A tryptophan on a helix of muconolactone Delta-isomerase from Actinomycetes marks the target site, next to loops bearing aromatic residues, prolines and aspartates. The binder is a helical miniprotein of 87 residues. Every structure and outcome here is a computer's prediction, and none was measured at the bench.

Target sequence: MARFAVRMEVDLPADMDPDAKADLLAREKAWSQQWQRSGEWVSIWRCVGEYANLSIFEVRDNEQLHEILWGLPLFPYMTMQVTPLATHPSDIHA

Starting binder: SWQDPLLKFVRKAQRMPLSPEVKEAAAKLEAALERGDFEAVQSLIENFAENPDPNDPEAQQFAPHLLPMLAQAKSSYEKEQAEAQNQ

Computed backbone of the complex, before any changes:
Amino acid sequence: MARFAVRMEVDLPADMDPDAKADLLAREKAWSQQWQRSGEWVSIWRCVGEYANLSIFEVRDNEQLHEILWGLPLFPYMTMQVTPLATHPSDIHA
Amino acid sequence: SWQDPLLKFVRKAQRMPLSPEVKEAAAKLEAALERGDFEAVQSLIENFAENPDPNDPEAQQFAPHLLPMLAQAKSSYEKEQAEAQNQ
């Protein structure tokens, strides 16, 4: 298992058609919830004051993380930062 | 401009470890976008989306990314052309 923190910042065109935007956001939500239910997308948090999230993933390998991120309907409008994570010795749950 | 979201995306795609088919398509799109050739951009996206390689999952996902972006780009392009004519 491999763990990652991913920060995803979204920049949508200001003049995007509202119905197209709503459909895109609905598909994005469904994709994310699929992976959350199966366990790979462990948590997702709003970055306060930003159109961005910070998410924790636990995936089989780098290729599975790539599949999840590339498949995001919002991928074309995103800037991402991927940080690989390891267990920390101060973690009371390790 | 109508080009900006597509330019950001195709440049990002070229820097990623994606399949040769996706990287080649992204490079052709970038060239057409940089010269402002909307008809070439539309033709490239439509031709790619007609039959992406069924054995290439990344190509299969590239078309669904591109098609909504083309629709938005067309709307923006037409608004820019209409505004230029009203000068």

Each round makes changes to the binder and is compared with the parent sequence, the best design up to that point.

## Round 1

What does K12L do in helix 1? Predicted affinity falls, and the change is dropped. K12 lies against target F75 and hydrogen-bonds to the backbone of target F75 and M78. Leucine keeps only the nonpolar contact, and binder K8 loses its salt bridge to target D11. The lysine's charged tip probably helps anchor the helix.

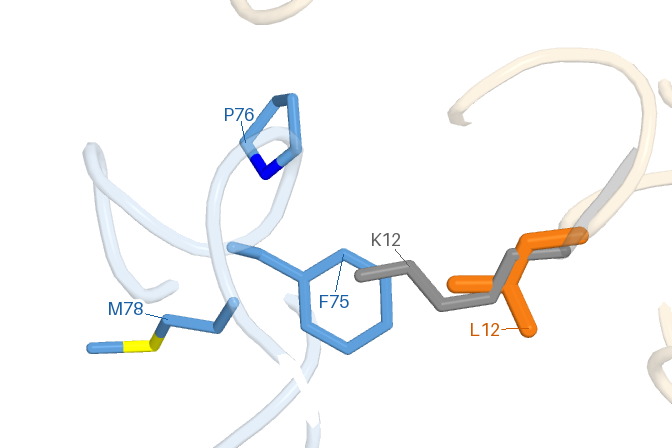
K12L near target F75, P76 and M78, with the old side chain gray, the new one orange and target residues blue. These views use one predicted model apiece and draw its polar contacts as dashes; the text counts only contacts that most of the models share.

## Round 2

How do M69L and S75R fare in helix 4? The pair scores below the parent sequence and is set aside. L69 covers target P76 and Y77 as methionine does, and R75 reaches target D17. However, hydrogen bonds disappear between binder Q72 and the target D17 backbone, and between binder S76 and target D15. Neither change can be blamed alone.

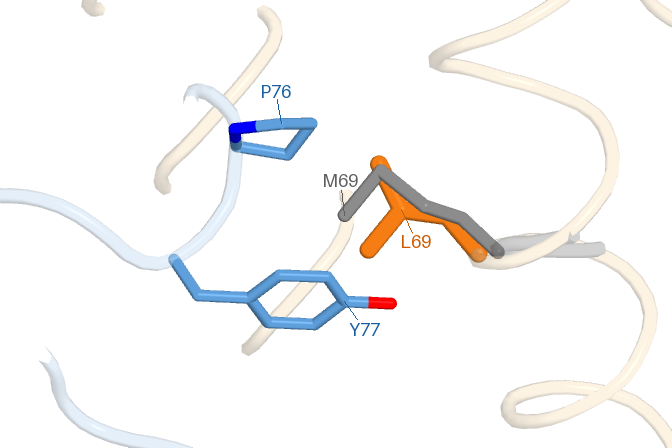
M69L beside target P76 and Y77.

## Round 3

What follows from P5L and F9W in helix 1, with L18V in the next loop? Predicted affinity falls sharply, so none is kept. In the parent sequence, P5 grazes target P13 and Y77, F9 nestles among target W70, F75 and P76, and L18 meets target W70. The variant cannot be placed reliably, so crowding by the larger W9 is only a guess.

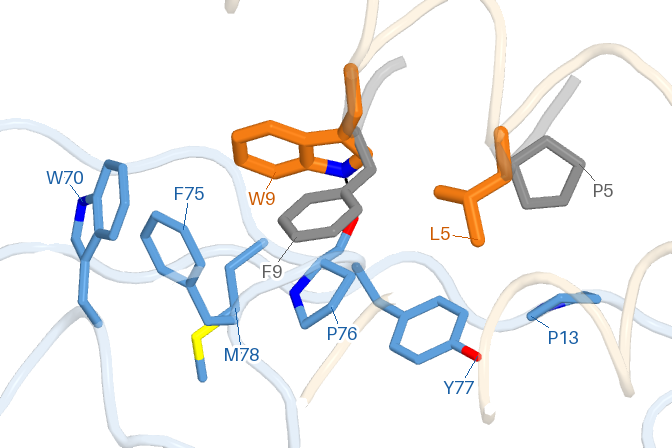
F9W and P5L with target P13, W70, F75, P76 and Y77.

## Round 4

What about Q3G, M16V and S75R together? They are predicted to boost binding, and all enter the parent sequence. Position 3 stays clear of the target, while R75 adds contact with target D17. At the end of helix 1, V16 keeps target F75 but releases target W70, which now meets binder P17 and V22 in place of L18. The credit cannot be divided.

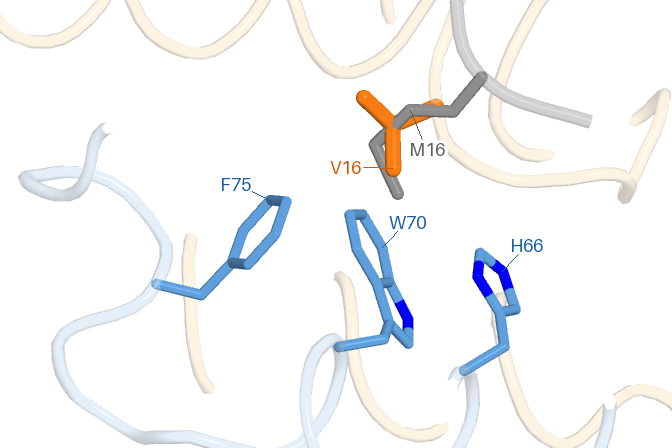
M16V near target H66, W70 and F75.

## Round 5

How does the loop respond to P17S? Predicted affinity rises, and serine is carried forward. Both residues touch target W70, but binder L18 now reaches target H66, while binder F9 and H65 stop pressing against W70. Removing proline's backbone constraint may let the loop settle differently.

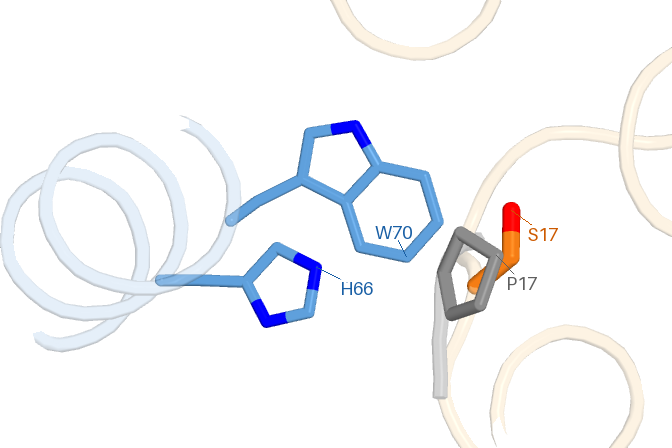
P17S beside target H66 and W70.

## Round 6

Where do A13V, E58D and Q72H leave the design? It scores far below the parent sequence, which stands. V13 presses closer to target W70, while D58 loses the glutamate's hydrogen bonds to target H66 and W70. H72 trades bonds to the target D15 and D17 backbone for a bond to D15 and contact with target P13. This round alone cannot separate their effects.

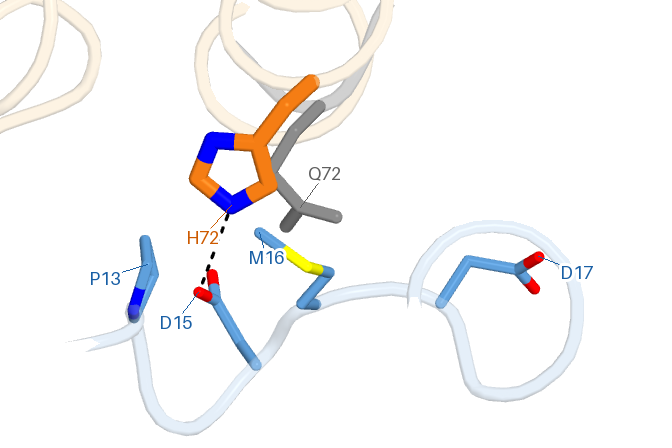
Q72H among target P13, D15, M16 and D17.

## Round 7

And E58D by itself? It is far inferior by the score and is discarded. From helix 4, E58 hydrogen-bonds to target H66, rests against target W70 and makes a backbone hydrogen bond to it. Aspartate retains only the H66 bond, and binder Q61 rearranges its contacts. Since the charge is unchanged, glutamate's extra methylene appears important.

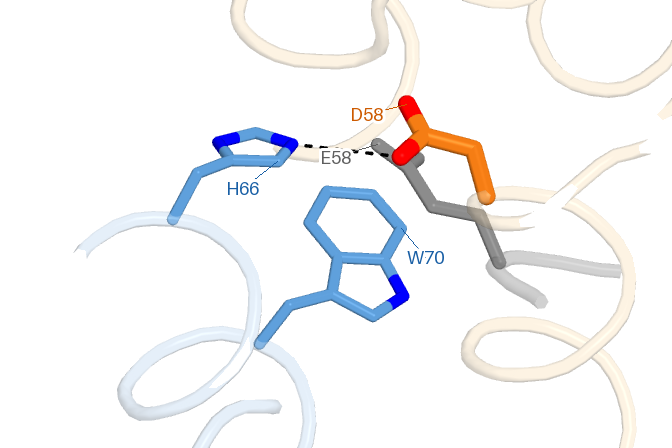
E58D with target H66 and W70.

## Round 8

What comes of V16I, S17A and Q60A? They are predicted to diminish binding greatly, and none survives. I16 adds target W70 to its F75 contact, A17 only skims W70, and position 60 remains outside the interface. Binder L18 and V22 lose their contacts and E58 its backbone bond, suggesting that the region around the tryptophan shifts.

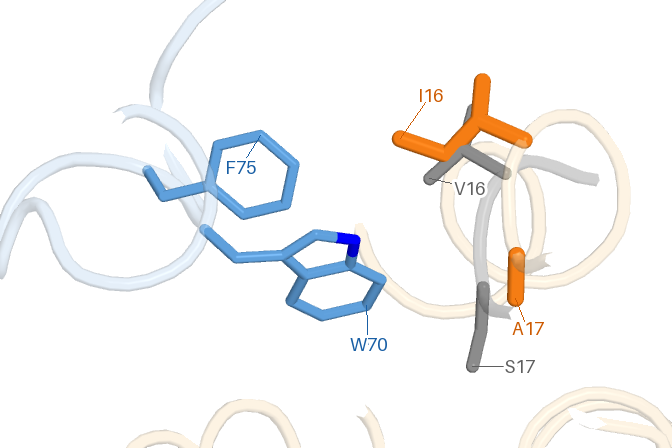
V16I and S17A near target W70 and F75.

## Round 9

Does K8Q matter in helix 1? Predicted affinity holds about level, and lysine stays. In this parent sequence K8 merely brushes target D11, so glutamine, which makes no lasting contact, probably has little to lose.

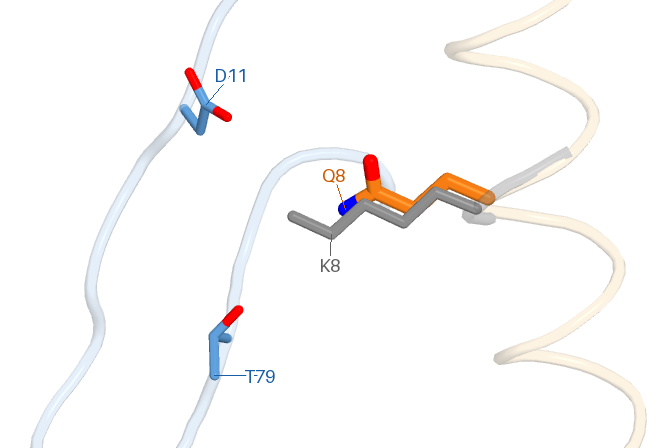
K8Q with target D11 and T79.

## Round 10

What is the effect of P68I in helix 4? The variant is inferior by the score, so proline remains. A glancing contact with target R27 gives way to a firmer one with target L24, and binder Q61, Q72 and R75 gain hydrogen bonds. These contacts do not explain the decline.

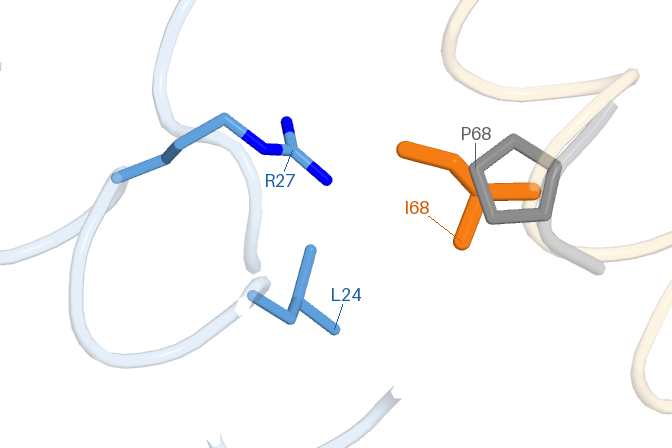
P68I beside target L24 and R27.

## Round 11

How does S76R compare, farther along helix 4? It scores above the parent sequence and replaces it. Serine scarcely reaches target D15, whereas arginine lies against it and forms a salt bridge. A long, positive side chain seems well matched to this acidic loop.

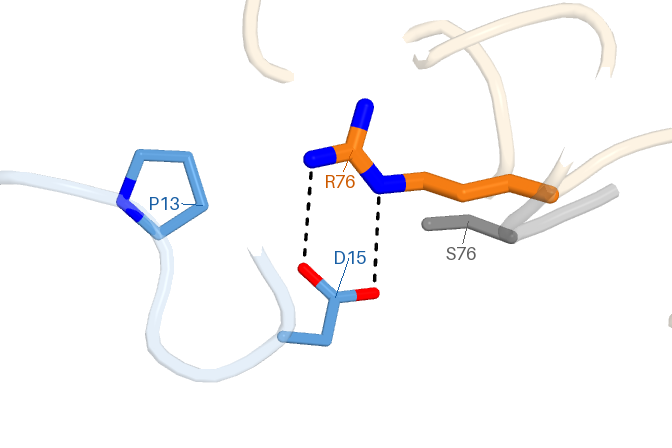
S76R near target P13 and D15.

## Round 12

What happens with K28R in helix 2? The score hardly moves, and the change is not adopted. Both side chains are positive, and neither engages the target.

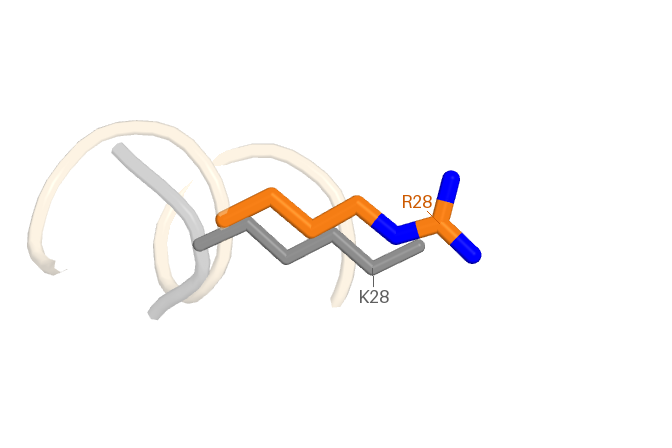
K28R, with no target residue close enough to draw.

## Round 13

What does Q72L do in helix 4? Predicted affinity is essentially unchanged, and the parent sequence stands. Glutamine's hydrogen bond to the target D17 backbone is exchanged for leucine's contact with target P13 and D15, while binder P5 leaves P13. The gains and losses may cancel.

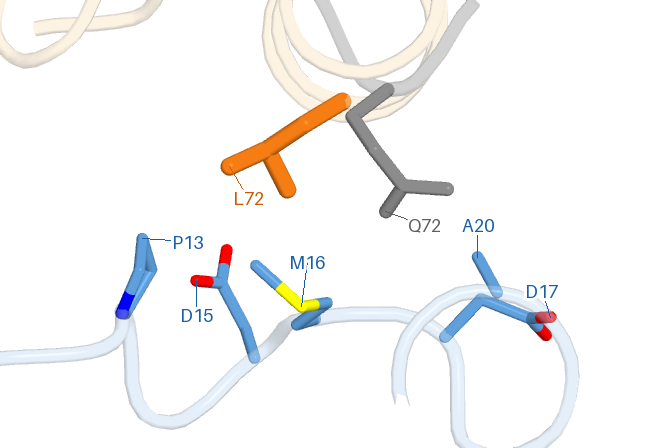
Q72L among target P13, D15, M16 and D17.

## Round 14

How does A40E fare in helix 3? It roughly ties with the parent sequence and is left out. Neither residue has a lasting target contact, so the added charge is probably too remote to matter.

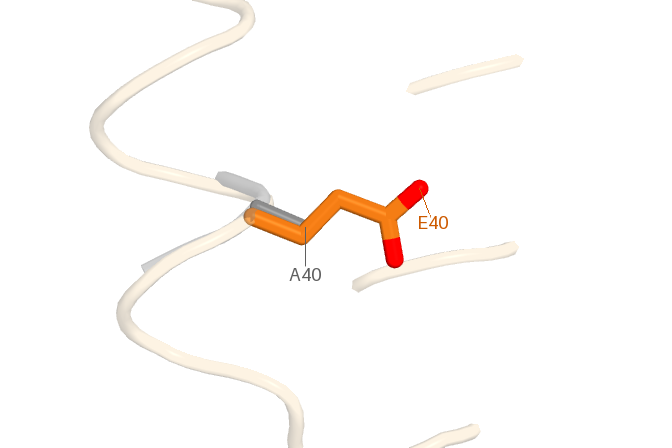
A40E, with no target residue within drawing range.

## Round 15

What results from E58M? Predicted affinity falls steeply, and glutamate is retained. Methionine preserves the contact and backbone bond with target W70, but touches target H66 without hydrogen-bonding. Taken with E58D, this suggests that the position needs both length and a polar tip.

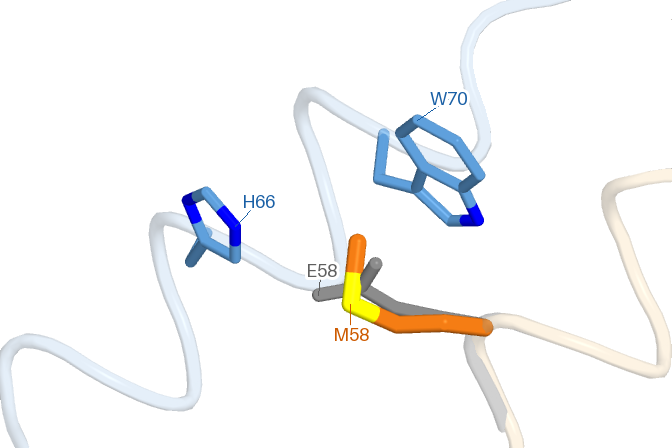
E58M beside target H66 and W70.

## Round 16

What does the added hydroxyl of F9Y do? It is predicted to diminish binding severely, so phenylalanine stays. Tyrosine keeps target F75 and P76 and adds a hydrogen bond to target W70. Yet binder V16 loses F75, and target H66 loses both its contact with binder L18 and its bond from binder E58. Accommodating the hydroxyl may displace these neighbors.

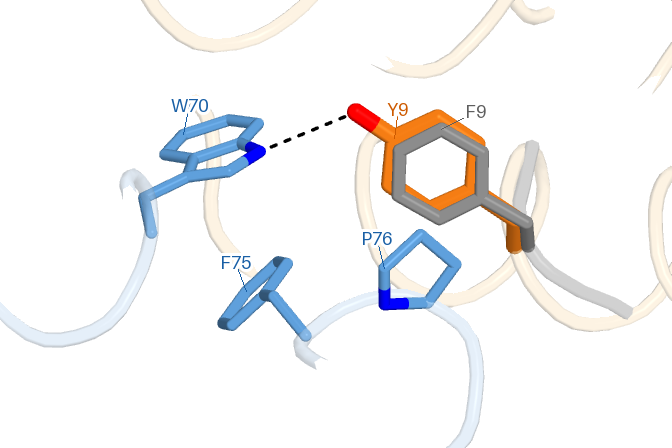
F9Y with target W70, F75 and P76.

## Round 17

How do A13V and K28R perform together? They score far below the parent sequence and are dropped. Valine, like alanine, contacts target W70, but binder S17 and F62 lose that ring and binder V16 loses target F75. K28R makes no contact and is neutral alone, so the likely cause is valine's bulk in helix 1.

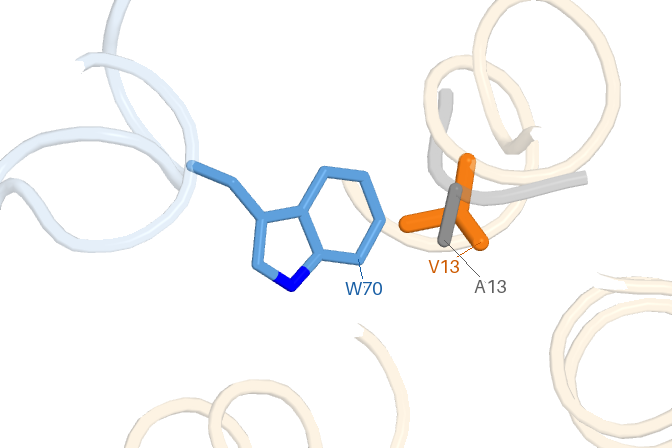
A13V beside target W70.

## Round 18

What if A13V comes with V16L? This design is much inferior by the score, leaving the parent sequence in place. V13 still meets target W70, but L16 only grazes target F75, and binder S17, L18 and V22 lose their contacts. Crowding at position 13 again fits, though leucine may contribute.

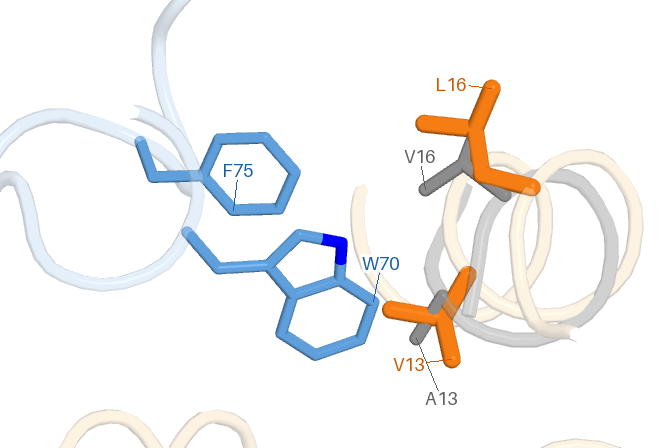
V16L and A13V near target W70 and F75.

## Round 19

What do M69L and Q72L do in combination? Predicted affinity rises, and both are kept. L69 preserves contact with target P76 and Y77, while L72 swaps the target D17 backbone bond for contact with target P13 and D15. Binder H65 now leans on target W70 and binder P68 on target L24, although binder P5 leaves P13. Since Q72L alone is neutral, M69L seems to help in this setting, despite belonging to a losing pair in round 2.

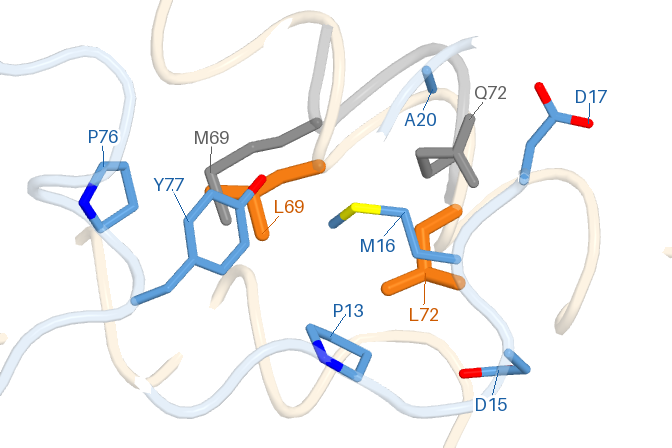
Q72L and M69L with target P13, D15, P76 and Y77.

## What the target wants

The round 19 design is the best overall and scores far above the start. It carries Q3G, M16V, P17S, M69L, Q72L, S75R and S76R.

Final binder: SWGDPLLKFVRKAQRVSLSPEVKEAAAKLEAALERGDFEAVQSLIENFAENPDPNDPEAQQFAPHLLPLLALAKRRYEKEQAEAQNQ

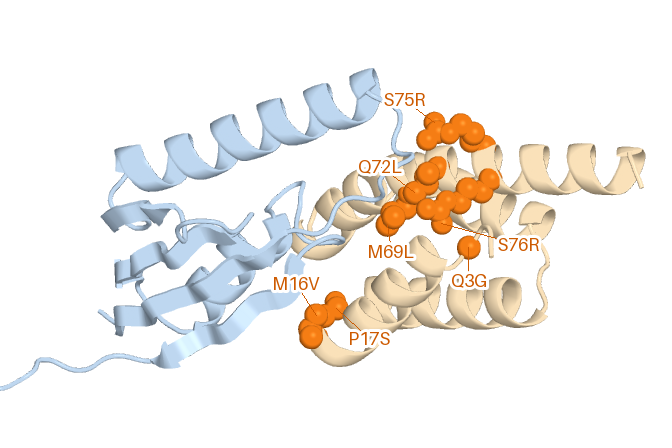
The whole final complex, with the target pale blue, the binder pale orange and side chains that differ from the start as orange spheres.

The predictions favor a close fit around target W70, supplied by binder A13, V16, S17, V22, E58, Q61, F62 and H65. They prefer a small residue at 13, serine over proline at 17, and glutamate at 58 to span target W70 and H66. Along target F75 to M78, they favor phenylalanine at binder position 9, a hydrogen-bonding lysine at 12, and leucine at 69 when paired with leucine at 72. At target D15 and D17, arginine at binder position 76 is predicted to help, while R75 makes contacts but is never tested alone.

The predictions disfavor extra bulk at binder positions 9 and 13, a shorter or nonpolar residue at 58, leucine at 12 and isoleucine at 68. They also caution against gaining a hydrogen bond at the expense of the surrounding fit.